The target is a putative nucleic-acid-binding protein from Chroococcales.

Target sequence: MTFALDTNVLIRYIIQDDPEQAQKASEAIEQLTAQKQGFISCIVLCELNWVLKTAYKISKNDRVATLQRIFSVPAFDIEQLDCCVKALRRYEKGQADFSDYLIQQIAEQHGYKNLLTFDQKAFRETGFQSASQ

Starting binder: MSEFLEEFKEKVRREYEESSPEEFIEAVYRDLEELYLESGSAEAMFEGIDFVIELVSKSEDDELKVLLYRVLKEALRADELHREYLRRLRQ

The two are predicted to dock like this:
């Protein structure tokens, strides 16, 4: 049996700060295998990174390492892994949020070379275009 | 145990510098299996994986990175290895 993983299930597993929910998250995640995978969407990856940053104050380096390990897990079926990998590389070097780079990579895969944005941290980077003027 | 890991790191770094992307990925798979087999240690293998990810993370070759993650999934396929690797996500 396979299922998709919600952001909060991953948070409980990674952080372990709620023992009851952490135990239930562990039971669900650790039953997955390479043959019976759990799906992780792009939205969940973006939300996970944001929550780890804002609610748990996890450093950028540690969040990047967490995402890299998630990409390596045989039991996880990652939506658009190619886009996620490219977005993560840009995230490591850039000033914008991980979600900005992932949106840009998905847009590029669909043939759109520029993502229109108001975000000053992003609009000077390749693949972005300023909505301000 | 640290001896095997250090030999692995030296070999992988050389292969990274001297091989085509495809040759490197094939070599990494063999080197990880060898590290696990010779050391008898899942932990050594996981540290080897972290090393390869860090080494390749500096590359601008995104296709190489995708190939790396796919081969790492293959190397970790055994149920016990995969479950031990999962637990490294915990903070």
């Amino acid at each position: 049996m396979t299922f998709a993983l919600d952001t909060n299930v991953l948070i409980r597993y990674i952080i372990q700060d709620d023992p009851e929910q952490a135990q239930k998250a562990s039971e669900a995640i650790e039953q997955l295998t390479a043959q019976k995978q759990g799906f992780i969407s792009c939205i969940v990856l973006c939300e996970l990174n944001w929550v780890l940053k804002t609610a748990y104050k996890i450093s950028k380096n540690d969040r990047v390492a967490t995402l890299q390990r998630i990409f390596s897990v045989p039991a996880f079926d990652i939506e658009q892994l190619d886009c996620c990998v490219k977005a993560l590389r840009r995230y490591e070097k850039g000033q914008a949020d991980f979600s900005d780079y992932l949106i840009q990579q998905i847009a590029e895969q669909h043939g759109y070379k520029n993502l229109l944005t108001f975000d000053q941290k992003a609009f000077r980077e390749t693949g972005f275009q300023s909505a301000s003027q | 145990m640290s001896e095997f890991l250090e030999e692995f790191k030296e070999k992988v770094r050389r292969e990274y510098e001297e091989s085509s992307p495809e040759e490197f990925i094939e070599a990494v798979y063999r080197d990880l299996e060898e590290l696990y087999l010779e050391s008898g240690s899942a932990e050594a293998m996981f540290e080897g994986i972290d090393f390869v990810i860090e080494l390749v993370s500096k590359s601008e070759d995104d296709e190489l990175k995708v190939l790396l993650y796919r081969v790492l999934k293959e190397a970790l396929r055994a149920d016990e290895l995969h479950r031990e690797y999962l637990r490294r996500l915990r903070q």

Every structure and binding effect described here comes from computation, with nothing measured.

## Design 1: K73R

The binder's K73, in helix 4, lies against target S72 and P74 and hydrogen-bonds to the backbone of target V73 and F76. Does K73R gain or lose affinity?

Result: It gains predicted affinity and becomes the incumbent. Arginine keeps those contacts, adds a hydrogen bond to the target's F71 backbone and reaches target L81. Its guanidinium group probably suits this cluster of backbone carbonyls because it can donate to several at once.

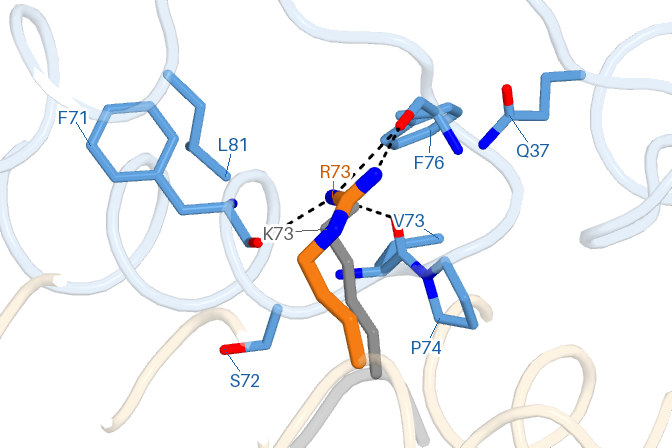
K73R beside target F71, V73, F76 and L81, with the old side chain gray, the new one orange and target residues blue. In every panel, a dashed line is a polar contact in that particular model; the text counts only contacts that most of the models share.

## Design 2: R73Y

The binder's R73 now bonds to three target backbone groups. What does R73Y do to affinity?

Result: Predicted affinity falls sharply. Tyrosine bonds to target Q37 and the P74 backbone but gives up all three original hydrogen bonds. A single hydroxyl apparently cannot replace that network.

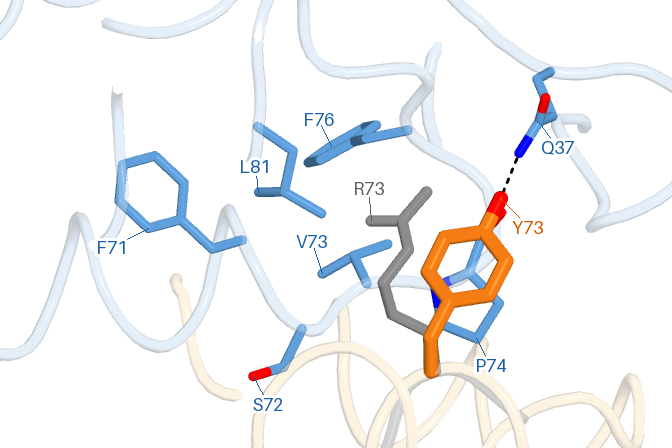
R73Y with target Q37, F71, V73, P74 and F76.

## Design 3: R87A

In helix 5, the binder's R87 forms a salt bridge with target E30. A colleague thinks R87A binds more poorly than the incumbent. Is that true?

Result: Yes, according to the prediction. Alanine only grazes target Y13, and the lost charge pair is the likely cost.

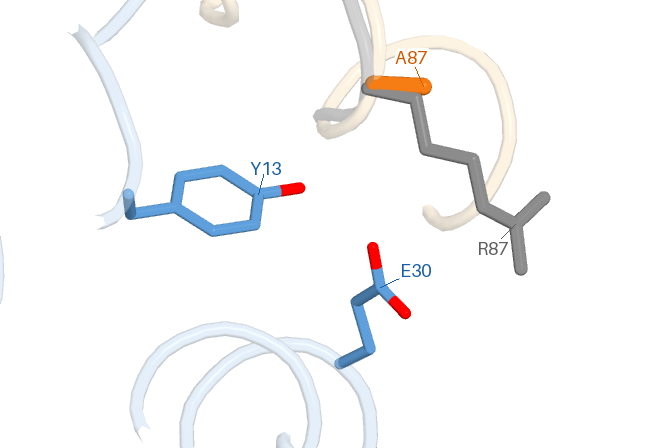
R87A with target Y13 and E30.

## Design 4: E60K/D62Y

The binder's loop residue E60 brushes target R89, while D62, in helix 4, salt-bridges to it and touches target K86. Is E60K/D62Y a good idea for binding?

Result: A bad idea, as modelled binding drops. K60 finds no lasting partner, and Y62 rests against target K86, R89 and R90 without a salt bridge. Removing two acids beside this basic patch probably hurts, though their shares cannot be separated.

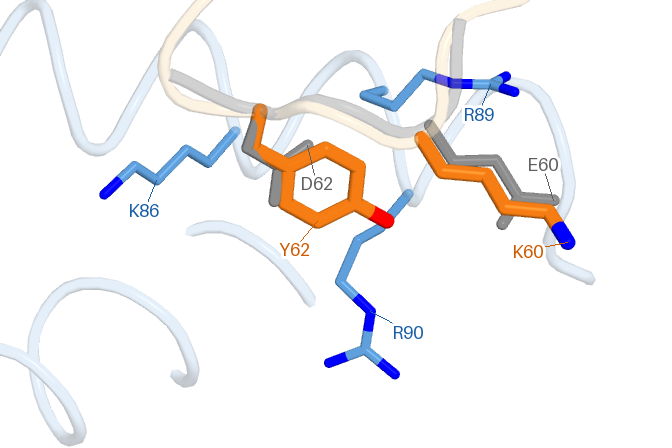
E60K/D62Y near target K86, R89 and R90.

## Design 5: I53V/L89F

The binder's I53, in helix 3, meets target Q68, and its L89, in helix 5, nestles against target Y13, R69 and I70. Does I53V/L89F improve binding, or is it a liability?

Result: It is a predicted liability. Valine scarcely reaches Q68. Phenylalanine adds target T66, but the salt bridge from binder D50 to target R69 disappears. Either change in size could be responsible.

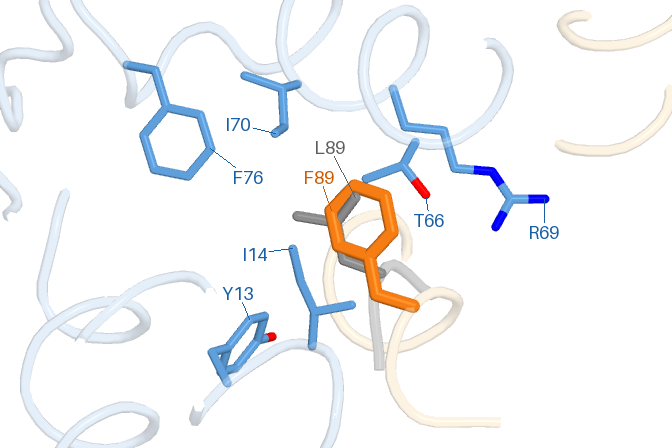
L89F with target Y13, T66, R69 and I70.

## Design 6: L72V

The binder's L72, in helix 4, makes glancing contact with target S72. Will L72V let the binder engage more strongly?

Result: No, about as strongly in the model, so the incumbent stays. Valine touches S72 just as lightly, suggesting that little depends on the extra carbon.

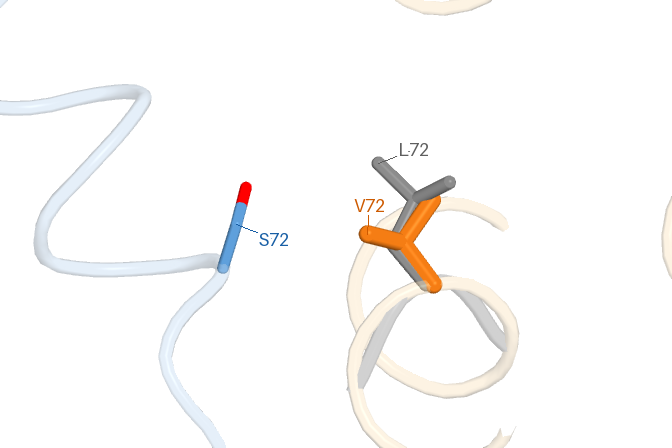
L72V beside target S72.

## Design 7: K65R/L86H

The binder's K65, in helix 4, lies against target R89. Its L86, in helix 5, contacts target I29, V73 and F76, with a backbone hydrogen bond to Y13. Does K65R/L86H gain or lose affinity?

Result: It loses predicted affinity. R65 holds a positive charge near target R89, and binder D62 loses its salt bridge there. H86 bonds to the target's I29 backbone but leaves F76. Repulsion, poorer hydrophobic contact or both may explain the drop.

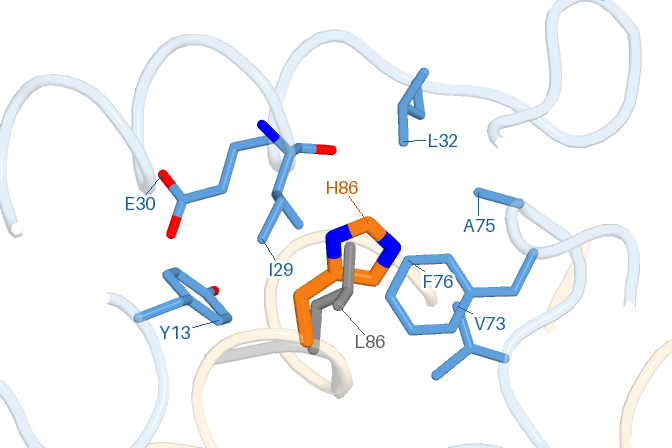
L86H with target Y13, I29, V73 and F76.

## Design 8: E60D/R88Y

The binder's E60 skims target R89. Its R88, in helix 5, makes a backbone hydrogen bond with target R69, despite their like charges. How does E60D/R88Y affect affinity?

Result: There is no discernible predicted effect, and neither edit is kept. D60 gains a salt bridge to target K93, while Y88 touches R69 without the repulsion or the hydrogen bond. Gains and losses may cancel.

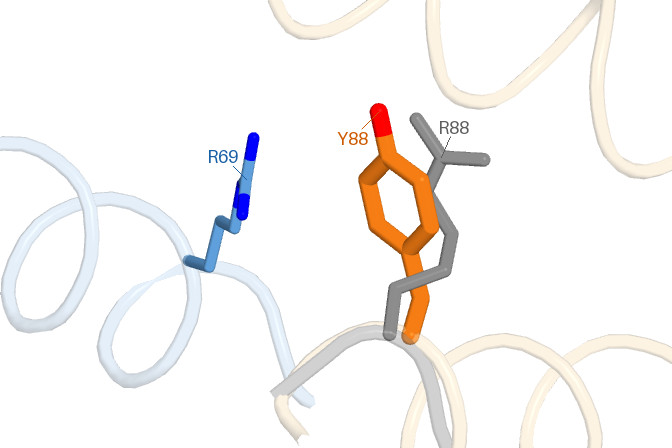
R88Y beside target R69.

## Design 9: E63Y/R73Y

In helix 4, the binder's E63 salt-bridges to target K86, and R73 holds the target backbone around V73. Is a colleague right to expect poorer binding from E63Y/R73Y?

Result: Yes, predicted binding is far poorer, and the model cannot place the binder reliably. R73Y was very costly alone, so we cannot tell what E63Y contributes.

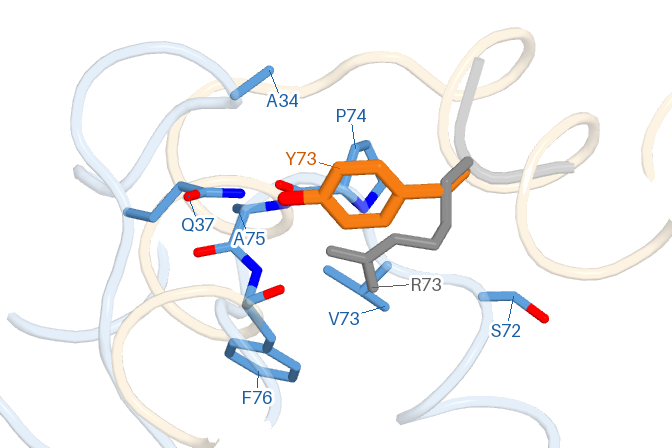
R73Y, with the variant laid onto the earlier design's pose, near target S72, V73, P74 and F76.

## Design 10: R70L/L86Q

The binder's R70, in helix 4, pairs with target D82, and L86 sits against target I29, V73 and F76. Good idea or bad idea: R70L/L86Q?

Result: A bad idea, with a steep fall in predicted binding. The pose is too uncertain to read contacts from. Leucine cannot pair with an aspartate, and glutamine brings polarity to a hydrophobic patch, but neither edit is isolated.

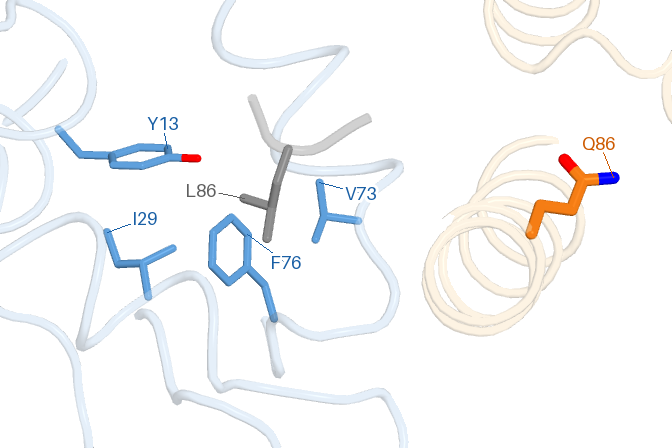
L86Q, with the variant laid onto the earlier design's pose, near target Y13, I29, V73 and F76.

## Design 11: K65Y/L89K

The binder's K65 touches target R89, and its L89 touches target Y13, R69 and I70. Is K65Y/L89K an improvement or a liability?

Result: Neither; it is neutral in the model, and the incumbent stands. Y65 lies against target V85 and R89, while K89 makes no persistent contact. Removing the charge at binder position 65 may offset the lost leucine contacts.

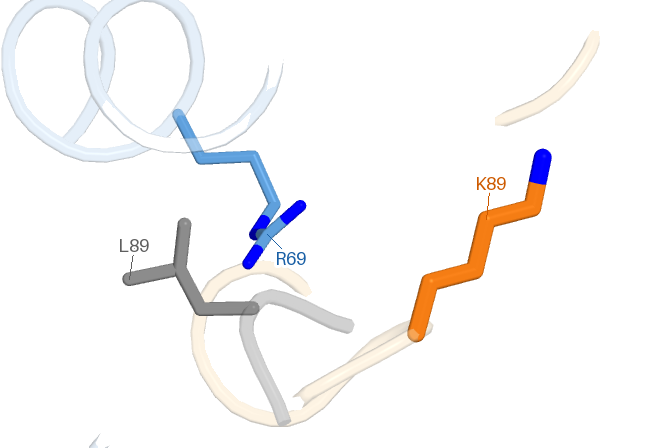
L89K, with the old binder laid onto the new pose, near target R69.

## Design 12: R70Y/H82T

The binder's R70 salt-bridges to target D82. Its H82, in helix 5, touches target T33 and P74 and bonds to the L32 backbone. Will R70Y/H82T bind more strongly?

Result: Yes, more strongly by prediction, and it becomes the incumbent. Y70 hydrogen-bonds to target D82 and leans on L81, while T82 retains only target P74. Tyrosine may help by combining a polar bond with hydrophobic contact, but the credit belongs to the pair.

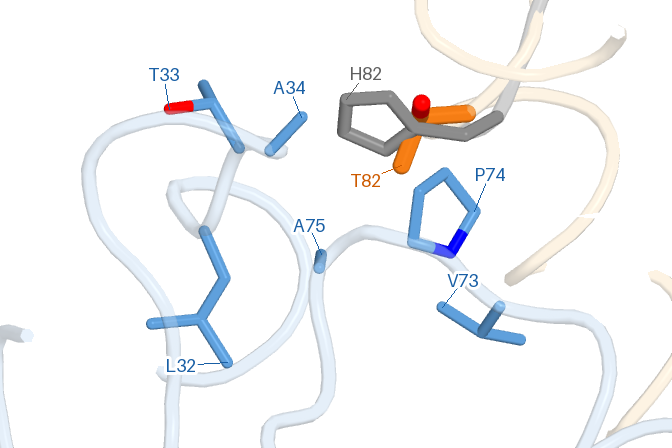
H82T with target L32, T33 and P74.

## Design 13: Y69S/R73M

In helix 4, the binder's Y69 spans target Q68, F71, S72 and V85, and R73 supplies its backbone bonds. Is affinity gained or lost with Y69S/R73M?

Result: Predicted affinity is lost. Serine hardly reaches the surface the ring covered. Methionine still touches target S72, P74 and L81 but cannot donate hydrogen bonds. Both losses plausibly matter.

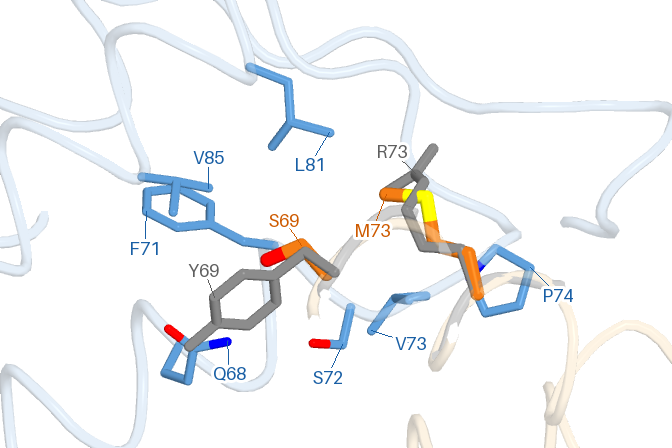
Y69S/R73M with target Q68, F71, S72, P74, L81 and V85.

## Design 14: E63L/L86I

The binder's E63 pairs with target K86, and its L86 meets target I29, V73 and F76. What effect does E63L/L86I have?

Result: Computed affinity decreases greatly. L63 has no stable partner, and I86 touches target Y13 and V73 but loses I29 and F76. The missing salt bridge and isoleucine's different branching are both candidate causes.

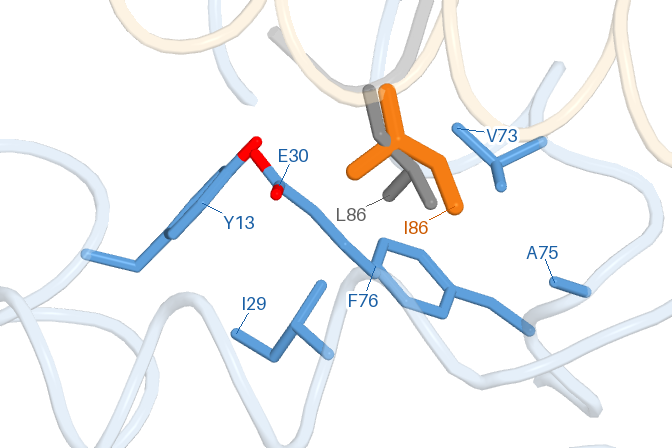
L86I with target Y13, I29, V73 and F76.

## Design 15: D50E

The binder's D50, in helix 3, salt-bridges to target R69. A colleague suspects that D50E binds more poorly. Do you agree?

Result: No, predicted binding is comparable, and the incumbent is retained. Glutamate makes the same bridge, so either acid seems able to reach.

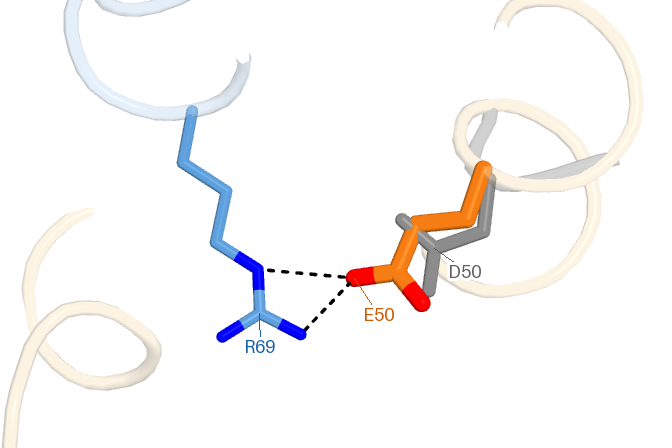
D50E beside target R69.

## Design 16: L76K

The binder's L76, in helix 4, rests on target S72 and P74. Is L76K a good or a bad idea?

Result: A bad idea; modelled binding plunges. Lysine keeps no regular contact, and more distant binder residues D50, I53 and K65 lose theirs. A charge at this snug, uncharged spot probably shifts how the whole binder sits.

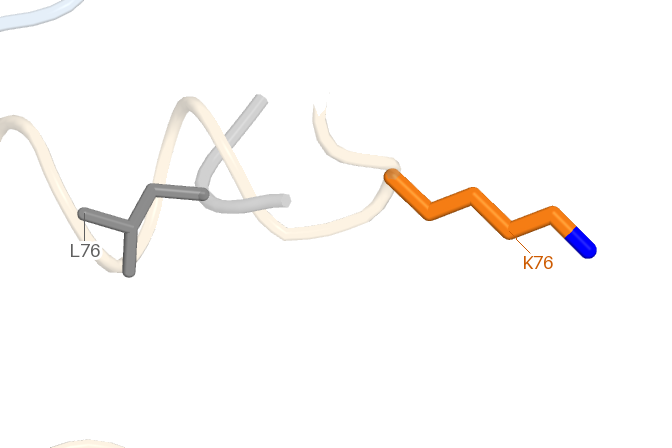
L76K, with the old binder laid onto the new pose and no target residue close enough to draw.

## Design 17: K65A

The binder's K65 lies alongside target R89. Does K65A help binding or hinder it?

Result: It improves predicted binding and becomes the incumbent. Alanine still touches R89, which now also hydrogen-bonds to the backbone of binder V56 and S59. Removing a long, positive neighbour probably lets the target's arginine settle against the binder.

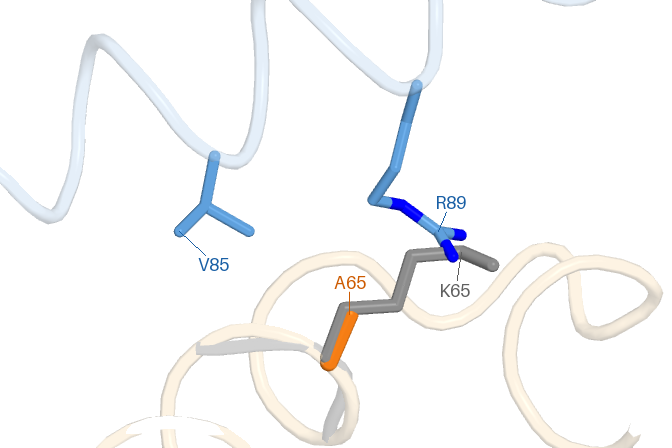
K65A with target V85 and R89.

## Design 18: L86Q/R90Y

The binder's L86 contacts target I29, V73 and F76. Its R90, in the terminal loop, touches target Y13 and Q16 and salt-bridges to E30. Will L86Q/R90Y engage the target more strongly?

Result: No, about as strongly in the prediction, so the incumbent remains. Q86 loses target I29 and F76, and Y90 keeps Y13 and Q16 but loses the bridge. The contacts do not explain why this costs so little. Glutamine is evidently tolerable here, which cautions against blaming it alone for design 10.

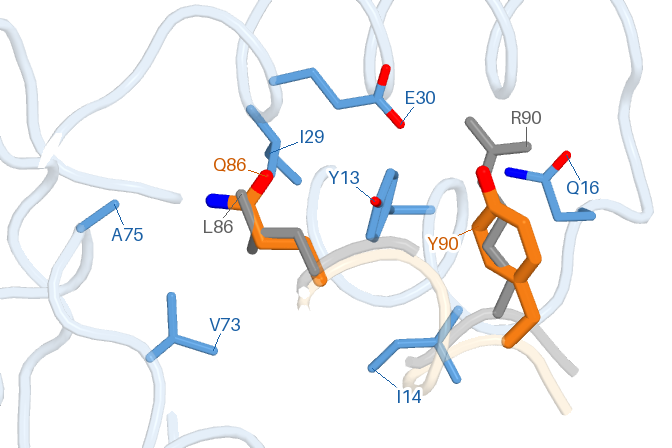
L86Q/R90Y with target Y13, Q16, I29, E30 and V73.

## What this target wants

The best design is design 17, carrying K65A/R70Y/K73R/H82T. It is predicted to bind far better than the starting binder, with a confidently modelled interface.

Final binder: MSEFLEEFKEKVRREYEESSPEEFIEAVYRDLEELYLESGSAEAMFEGIDFVIELVSKSEDDELAVLLYYVLREALRADELTREYLRRLRQ

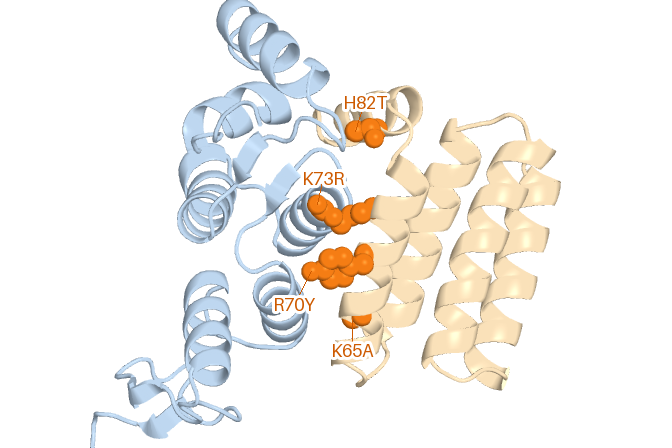
The final complex, with the target pale blue, the binder pale orange and side chains that differ from the start as orange spheres.

In the binder's helix 4, the predictions favor arginine at 73 to bond with the target backbone, leucine at 76 against target S72 and P74, and a small, uncharged residue at 65 beside target R89. Tyrosine at 70 with threonine at 82 is favored as a pair. They also favor a positive charge at binder position 87, facing target E30.

With less certainty, since the edits came in pairs, they favor acids at binder positions 62 and 63, facing target R89 and K86, and a broad ring at 69. Binder leucines 86 and 89 cover hydrophobic target surface, although each was replaced in one pair without a net predicted loss. Position 50 accepts either acid, and 72 accepts leucine or valine.

The predictions argue most clearly against tyrosine at binder position 73, lysine at 76, alanine at 87 and a positive charge at 65.